# Mutating a nanobody against an Aha1-like domain

The target was the Activator of Hsp90 ATPase homologue 1/2-like C-terminal domain-containing protein from unclassified Mycoplasmatota.

Target sequence: MMKYKVDLLIDAPIEDVFELYTTQEHFENWEIGLKRIESEVLDIFSKDSVSYLIFDNHGQEMKMKMTIKDKIEPDYLDVVYEVAGAYNRCKNKFFQENGQTLWVMDVEFVFDKDMGIPIERFIEKTKSGMDIFKHYVIEQQMKK

Starting nanobody, numbered sequentially along the chain: EVQLVESGGGLVQAGGSLRLSCVASGISIRDGGMAWYRQPPGNERDWVATIGRKRTFYADSVKGRFTVSRDNAKNTLYLQMNSLEPEDTATYYCWDKSAIIWGQGTLVTVSS

A model of the two together, with the target as the first chain:
Amino acid sequence: MMKYKVDLLIDAPIEDVFELYTTQEHFENWEIGLKRIESEVLDIFSKDSVSYLIFDNHGQEMKMKMTIKDKIEPDYLDVVYEVAGAYNRCKNKFFQENGQTLWVMDVEFVFDKDMGIPIERFIEKTKSGMDIFKHYVIEQQMKK
Amino acid sequence: EVQLVESGGGLVQAGGSLRLSCVASGISIRDGGMAWYRQPPGNERDWVATIGRKRTFYADSVKGRFTVSRDNAKNTLYLQMNSLEPEDTATYYCWDKSAIIWGQGTLVTVSS
């Protein structure tokens, strides 16, 4: 079991950040590698919803199950992601700080087998995704 | 075995251009999430750009000057660097999101 915390400051109001993070159209624009979403629910970010995220994995599709465990507007989203042999829970907390948003992600991984991959590589992957979203938010703010 | 090998680094004068290559083996680069990072001498590794399926994202410090592209036929990721500044001096690394793997790096030195 692997646990870590990453945080990032975004120069935007908390409501704007949370809306962009929890809107399917925006998610499809900033989540790199995402090919399509398969879901029977209208709002894939609603509490208790289950959706399947289909990624391009180097010419092959990878299917990831996404479960929204909890959502509290505008400051909390608890998500579980699952693929064969791996469980990833991300608890996202957002705090309003002087016109900016502090985004804190508590990350848990559980693997069926020890992968032999250092925790630092997973932290780097998480930070990479958070940086992408941050830049997407700034881009959207400039369109206003 | 998955391997990323960067090349194309070297000495260039400020204002010049350079194109870096990252050749992948053991994986296809098609549509996968990949990134360029750089490590200036004596500093931590910094994010430069990430290319995904639909779009590419750039750090503010390089936006408008650097362009990422891929050549699926050559299984190669490129970083085109224009209007280089001494602050761009660093070892440049290719990174793959899915395999969580780094290349060995290629040194770029920008002289004033």
């Amino acid at each position: 079991m692997m646990k870590y915390k990453v945080d990032l400051l975004i120069d935007a109001p908390i409501e704007d950040v949370f809306e962009l993070y929890t809107t399917q159209e925006h998610f499809e624009n900033w989540e790199i590698g995402l090919k399509r979403i398969e879901s029977e629910v209208l709002d894939i970010f609603s509490k208790d919803s289950v959706s399947y995220l289909i990624f391009d994995n180097h010419g092959q599709e990878m299917k990831m199950k996404m479960t929204i465990k909890d959502k509290i507007e505008p400051d909390y989203l608890d998500v579980v992601y699952e693929v064969a042999g791996a469980y990833n829970r991300c608890k996202n907390k957002f705090f309003q700080e002087n016109g900016q948003t502090l985004w804190v992600m508590d990350v848990e991984f559980v693997f069926d087998k020890d992968m032999g991959i250092p925790i630092e590589r997973f932290i780097e992957k998480t930070k990479s995704g958070m940086d992408i979203f941050k830049h997407y938010v700034i881009e959207q703010q400039m369109k206003k | 075995e998955v391997q990323l090998v960067e090349s194309g680094g070297g000495l260039v004068q400020a204002g010049g251009s350079l194109r870096l290559s990252c050749v992948a083996s053991g994986i296809s680069i098609r549509d996968g999430g990949m990134a360029w990072y750089r490590q200036p001498p004596g500093n931590e590794r910094d994010w430069v750009a990430t290319i995904g399926r639909k779009r590419t994202f750039y750090a503010d410090s390089v936006k408008g000057r650097f362009t990422v592209s891929r050549d699926n036929a050559k299984n190669t990721l490129y970083l085109q660097m224009n209007s280089l500044e001494p602050e761009d001096t660093a070892t440049y690394y290719c990174w793959d999101k899915s395999a969580i793997i780094w290349g060995q790096g290629t040194l770029v030195t920008v002289s004033s």

All structures here were predicted, and every verdict on binding was computed from them rather than measured.

## F57L/Y58I/S98G

In the nanobody's CDR2, F57 rested against target I32 and I132, while Y58 grazed target H135. S98, in CDR3, hydrogen-bonded to target N57. Replacing all three was predicted to be deleterious relative to the starting design, which remained the baseline.

The mutant could not be placed reliably on the target, so its contacts were unknown. Losing aromatic surface or the serine hydroxyl could have mattered, but the mutations could not be judged separately.

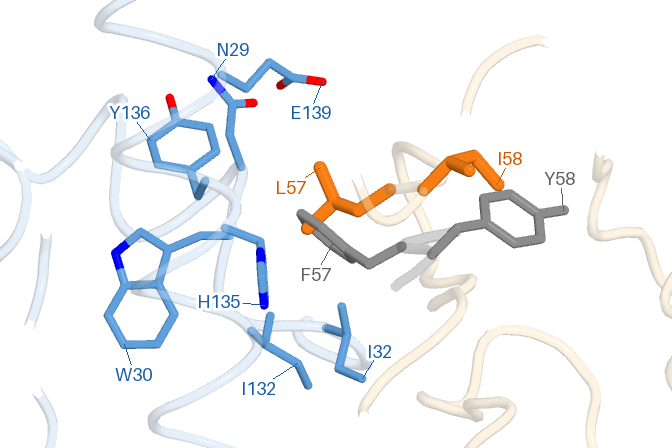
F57L/Y58I near target W30, I32, I132 and H135, with old side chains in gray, new ones in orange and target residues in blue. The close-ups each come from a single predicted structure, whose polar contacts are dashed; the text counts only contacts that most of the models share.

## G32A

The nanobody's G32, in CDR1, made only glancing contact with target D56. With alanine there, predicted binding was weaker, and the mutation was dropped.

No dependable pose emerged. Glycine tolerates tight spaces and unusual backbone angles, so even a methyl group may have disturbed the loop.

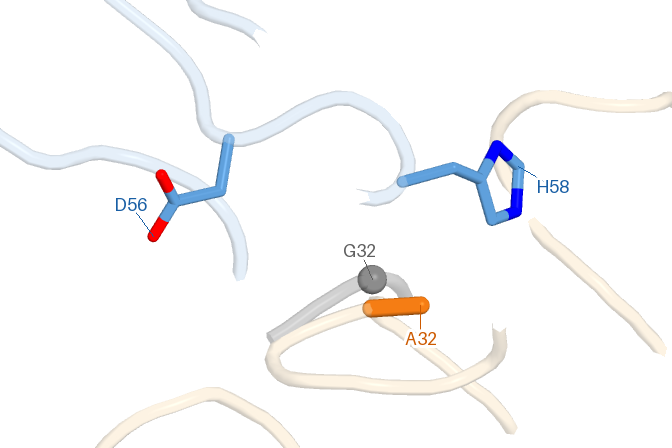
G32A with target D56 and H58.

## I29T/K54N/D96T

Binder I29, in CDR1, had no consistent partner on the target. K54, in CDR2, hydrogen-bonded to the backbone of target E28, and D96, in CDR3, to target H58. The triple mutant scored below the baseline and was set aside.

Its position on the target was uncertain. Either hydrogen bond might have been missed, or the polar threonine at 29 might have unsettled CDR1.

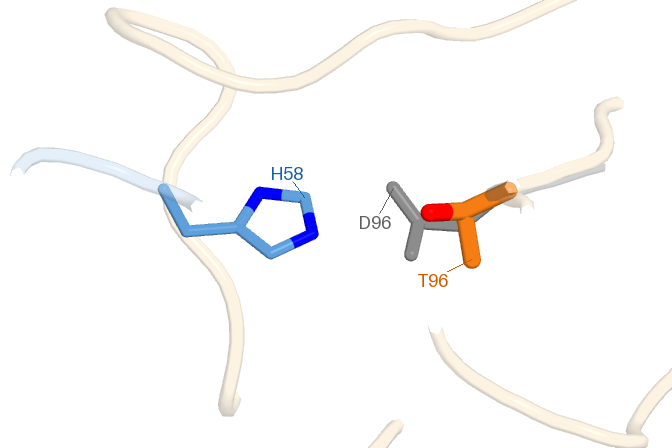
D96T beside target H58, with the mutant overlaid on the baseline pose.

## S28Y

S28, in CDR1, used its backbone to hydrogen-bond to target H58. Tyrosine was predicted to be neutral, so serine stayed.

The bond survived, and binder T50 gained contact with target I32. A main-chain bond needs no particular side chain, which probably explains why the large ring made little difference.

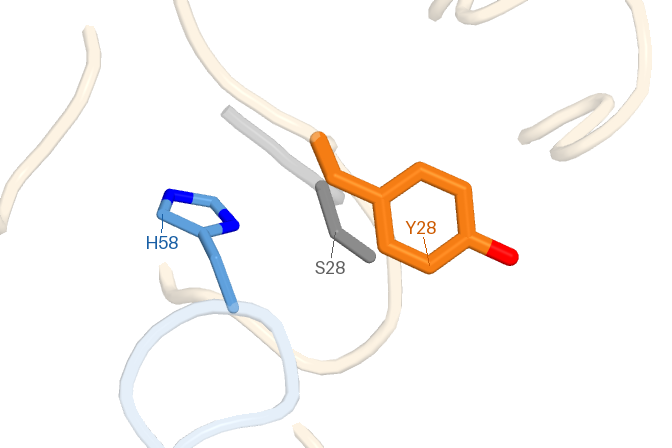
S28Y next to target H58.

## K97D

K97, in CDR3, formed a salt bridge with target E31 and lay against target I32 and K125. When its charge was reversed, predicted affinity increased greatly, and K97D entered the baseline.

The aspartate gave up E31 but kept contact with I32 and K125, adding a salt bridge and a backbone hydrogen bond to K125. Elsewhere, binder T50 met target I32, and binder W95 left target S128. The old lysine had put a positive charge beside the target's own lysine, and relieving that repulsion was a likely source of the gain. A residue that makes a salt bridge can still be a poor fit for its other neighbors.

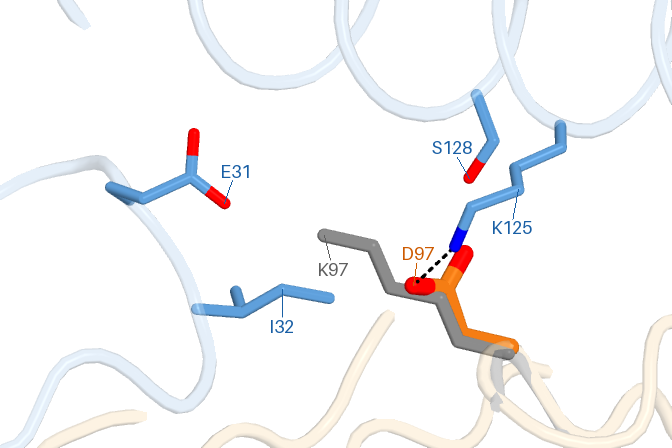
K97D among target E31, I32, K125 and S128.

## R30G/D31G/I100M

In CDR1, R30 brushed target H58 and G59, while D31 pressed against the similarly charged target D56. I100, in CDR3, contacted target R121, F122 and K125 and made a backbone hydrogen bond to R121. Together the mutations were expected to help, and all three joined K97D in the baseline.

Both glycines touched the target only lightly, and the acidic pairing with D56 was gone, although binder R53 now sat near the like-charged target K35. M100 kept isoleucine's contacts and also reached target I117. Less repulsion and methionine's longer, flexible hydrophobic chain were both plausible contributors, but neither was tested alone.

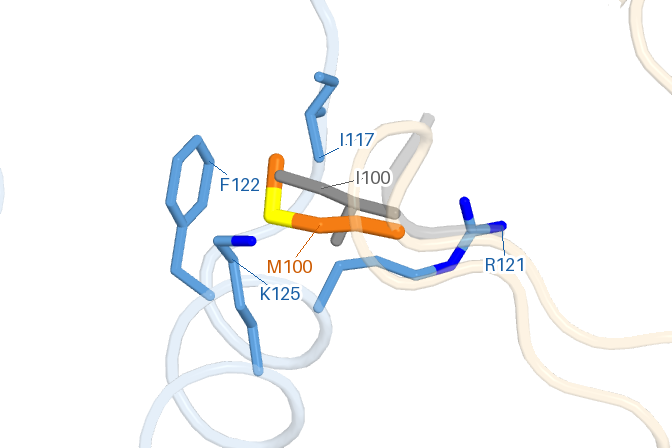
I100M with target I117, R121, F122 and K125.

## G52E/D97P/S98T

G52, in CDR2, skimmed target I32. Binder D97 touched that same residue and bonded to target K125, while S98 now only grazed target N57, H58 and K125. This mutant scored far below the baseline and was discarded.

E52 lay against I32 and T98 against H58. P97 retained a backbone hydrogen bond to K125 but lost the salt bridge and the I32 contact. Hydrogen bonds from binder Y37 to target S128 and from the binder's R53 backbone to I32 also disappeared. A glutamate crowding a hydrophobic residue, or a proline constraining CDR3, could have been responsible.

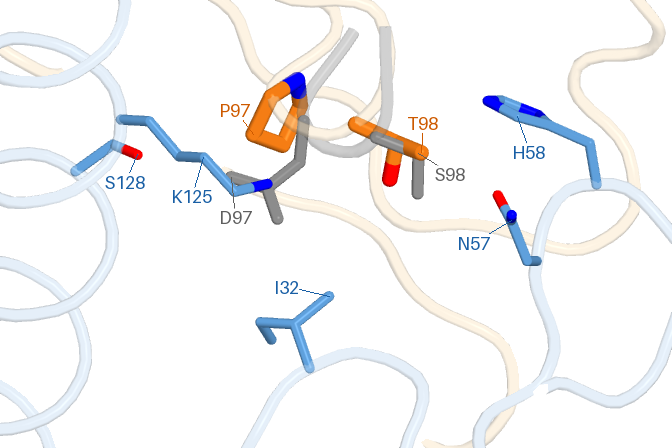
D97P/S98T near target I32, N57, H58, K125 and S128.

## S28A

In the updated baseline, the nanobody's S28 only just reached target H58. Alanine left predicted affinity about the same and was not adopted.

A28 made a backbone hydrogen bond to H58, and binder D97 settled closer to target K125. As with tyrosine, the side chain at 28 seemed to matter little.

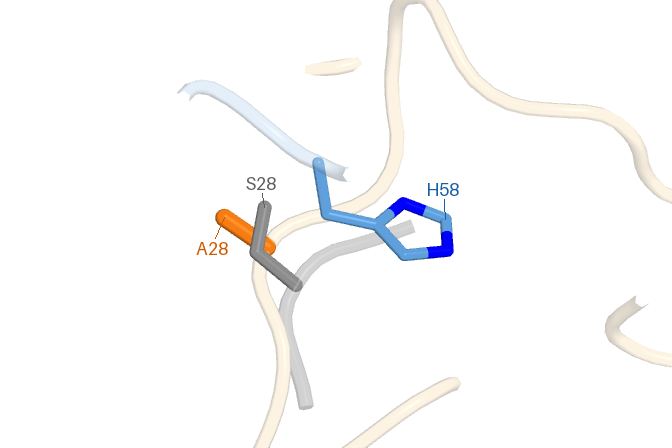
S28A beside target H58.

## R53N

R53, in CDR2, formed a salt bridge with target D56 but also lay against the positively charged target K35. Its backbone hydrogen-bonded to that of target I32. The asparagine mutant scored level with the baseline, which kept arginine.

N53 preserved the backbone bond and rested on target G33, hydrogen-bonding to its main chain. Losing an attraction and a repulsion together, while gaining a polar contact, may have roughly balanced out.

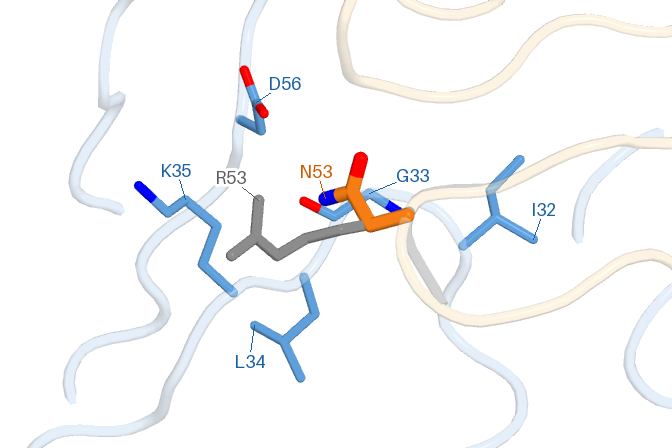
R53N with target I32, G33, L34, K35 and D56.

## D97Q

Binder D97 contacted target I32 and held target K125 through a salt bridge and a backbone hydrogen bond. Predicted binding was neither stronger nor weaker with glutamine, and aspartate was retained.

Q97 lay along K125, kept the backbone bond, and added hydrogen bonds to the K125 main chain and target S128. The salt bridge therefore appeared replaceable, supporting the idea that K97D had helped largely by removing lysine.

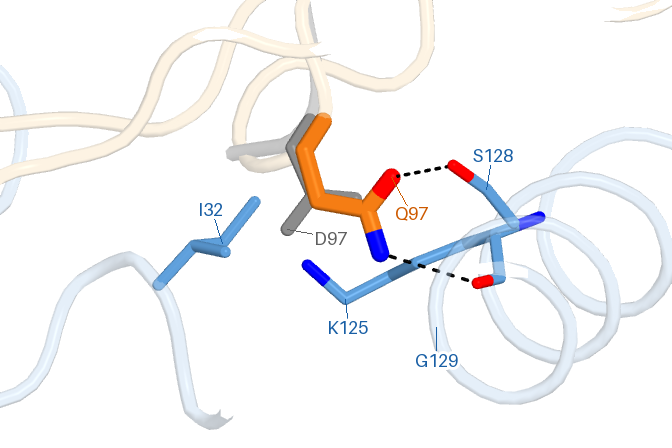
D97Q among target I32, K125, S128 and G129.

## I27L

I27, in CDR1, leaned on target H58. Its isomer leucine was expected neither to help nor to hurt, and the baseline stood.

L27 made the same contact, suggesting that either aliphatic shape could cover the histidine. New contacts from binder W95 and W102 to target R121 brought no evident benefit.

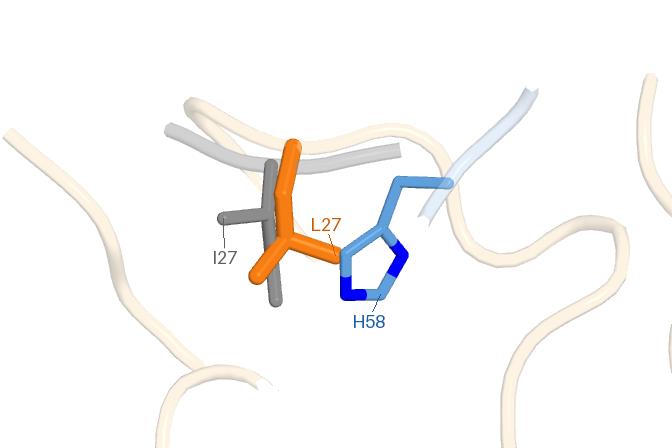
I27L against target H58.

## F57N

The nanobody's F57 now nestled among target W30, I32, I132 and H135. With asparagine in its place, predicted affinity decreased sharply, and the mutation was rejected.

The new side chain merely grazed I132. Binder R53 and R55 picked up contacts with target G33 and Y136, respectively, without making up the loss. A small polar amide probably could not cover this largely hydrophobic patch as the phenyl ring had. Being a single mutation, F57N gave direct evidence for the importance of this position.

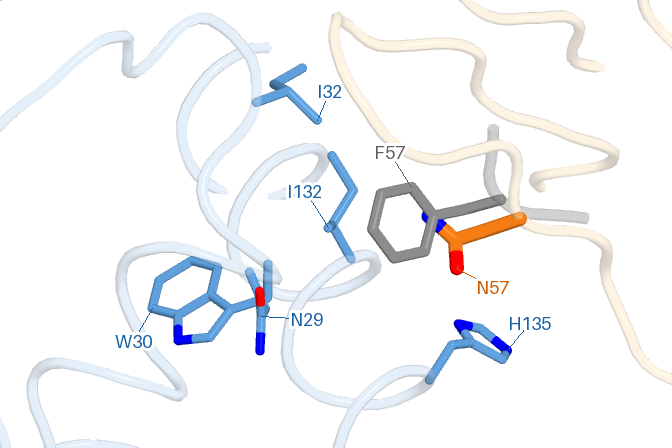
F57N near target N29, W30, I32, I132 and H135.

## K54G/F57P/Y58F

All three sites lay in CDR2. K54 now lightly touched target E28 and L34, F57 covered the patch around target I32 and I132, and Y58 made a backbone hydrogen bond to target H135. The combination was predicted to be strongly deleterious and was not kept.

G54 had no lasting contact, F58 preserved the backbone bond, and P57 retained only H135. Binder R53 and D97 also lost their hold on target I32, though other contacts appeared, including binder W47 with target D131. Given F57N, the missing ring at 57 was the leading suspect, but this mutant did not isolate it.

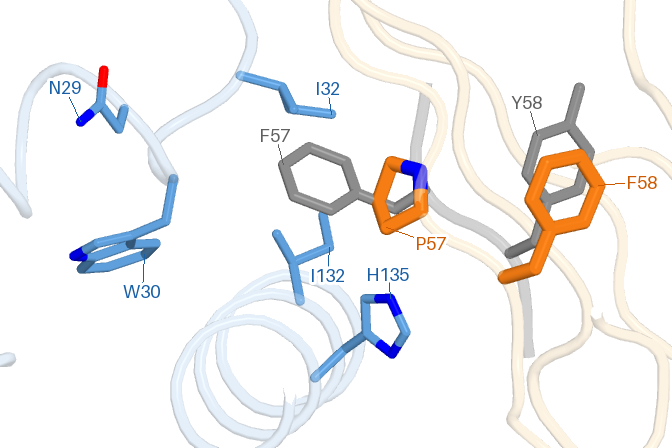
F57P/Y58F with target N29, W30, I32, I132 and H135.

## D96K

D96, in CDR3, hydrogen-bonded to target H58. Lysine at this site was expected to hurt, so aspartate remained.

K96 found no stable partner, and binder F57 shifted from target H135 toward Y136. The short carboxylate probably suited the histidine as a hydrogen-bond acceptor, a role lysine cannot fill. The earlier mutant containing D96T was consistent with this reading.

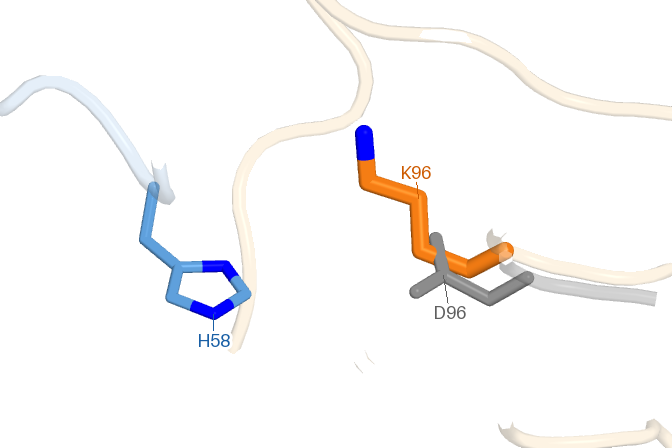
D96K near target H58.

## D97H

The aspartate at binder position 97 touched target I32 and paired with target K125. Histidine was predicted to be neutral and did not replace it.

H97 lay against both residues, kept the backbone bond to K125 and formed another hydrogen bond to it. Like glutamine, a mostly uncharged histidine seemed able to partner the target lysine without a salt bridge.

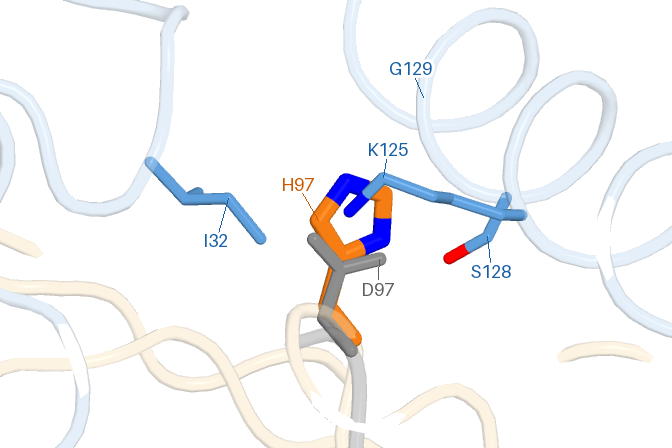
D97H among target I32, K125, S128 and G129.

## G33T

The nanobody's G33, in CDR1, lay just within reach of target I32. The threonine mutant scored below the baseline and was not carried forward.

T33 only brushed target I32 and G33, while binder D97 lost contact with target I32 and binder M100 with target I117. The branched side chain may have nudged the neighboring CDR3 out of position while adding little of its own.

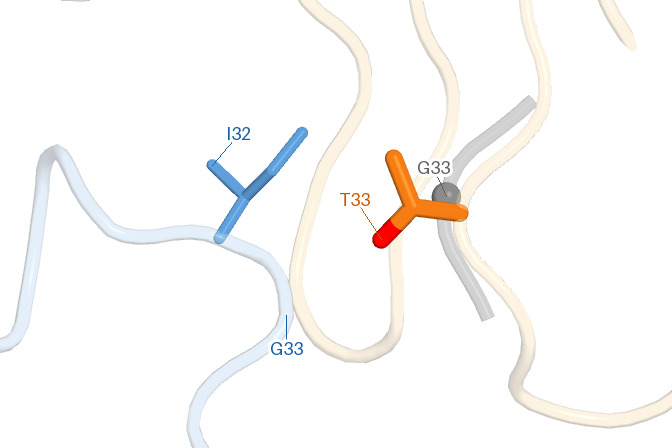
G33T beside target I32 and G33.

## What the target wants from a binder

The best design carried R30G/D31G/K97D/I100M. Its predicted binding was much stronger than that of the starting nanobody, with moderate confidence in the modelled interface.

Final sequence: EVQLVESGGGLVQAGGSLRLSCVASGISIGGGGMAWYRQPPGNERDWVATIGRKRTFYADSVKGRFTVSRDNAKNTLYLQMNSLEPEDTATYYCWDDSAMIWGQGTLVTVSS

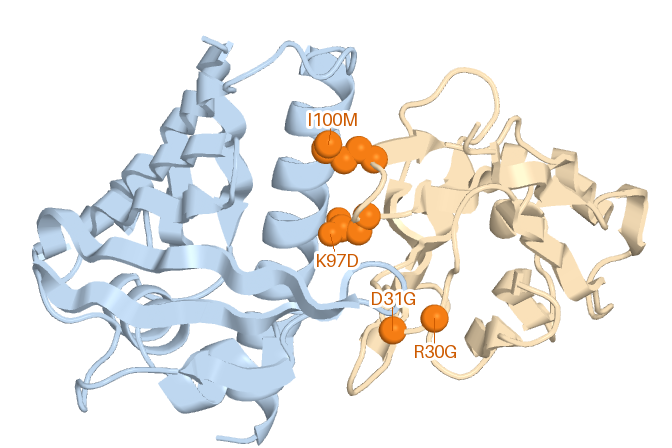
The final complex, with the target in pale blue, the nanobody in pale orange and the mutated side chains as orange spheres.

The predictions favored phenylalanine at binder position 57, covering target W30, I32, I132 and H135. At 97, facing target K125, they favored an acidic or neutral polar residue, with aspartate, glutamine and histidine performing alike. Aspartate was preferred at 96 for its hydrogen bond to target H58. Methionine at 100, reaching target I117 and F122, was favored as part of a set with glycines at 30 and 31.

Binder Y37, W47, T50, R55, W95 and W102 also contributed contacts, but were never varied. Position 28 tolerated both small and large side chains, 27 accepted leucine, and 53 accepted asparagine.

The predictions argued against lysine at binder positions 96 or 97, a small polar residue at 57, and added bulk at glycines 32 and 33. Proline at 57 or 97 and glutamate at 52 also looked risky, although each appeared only alongside other mutations.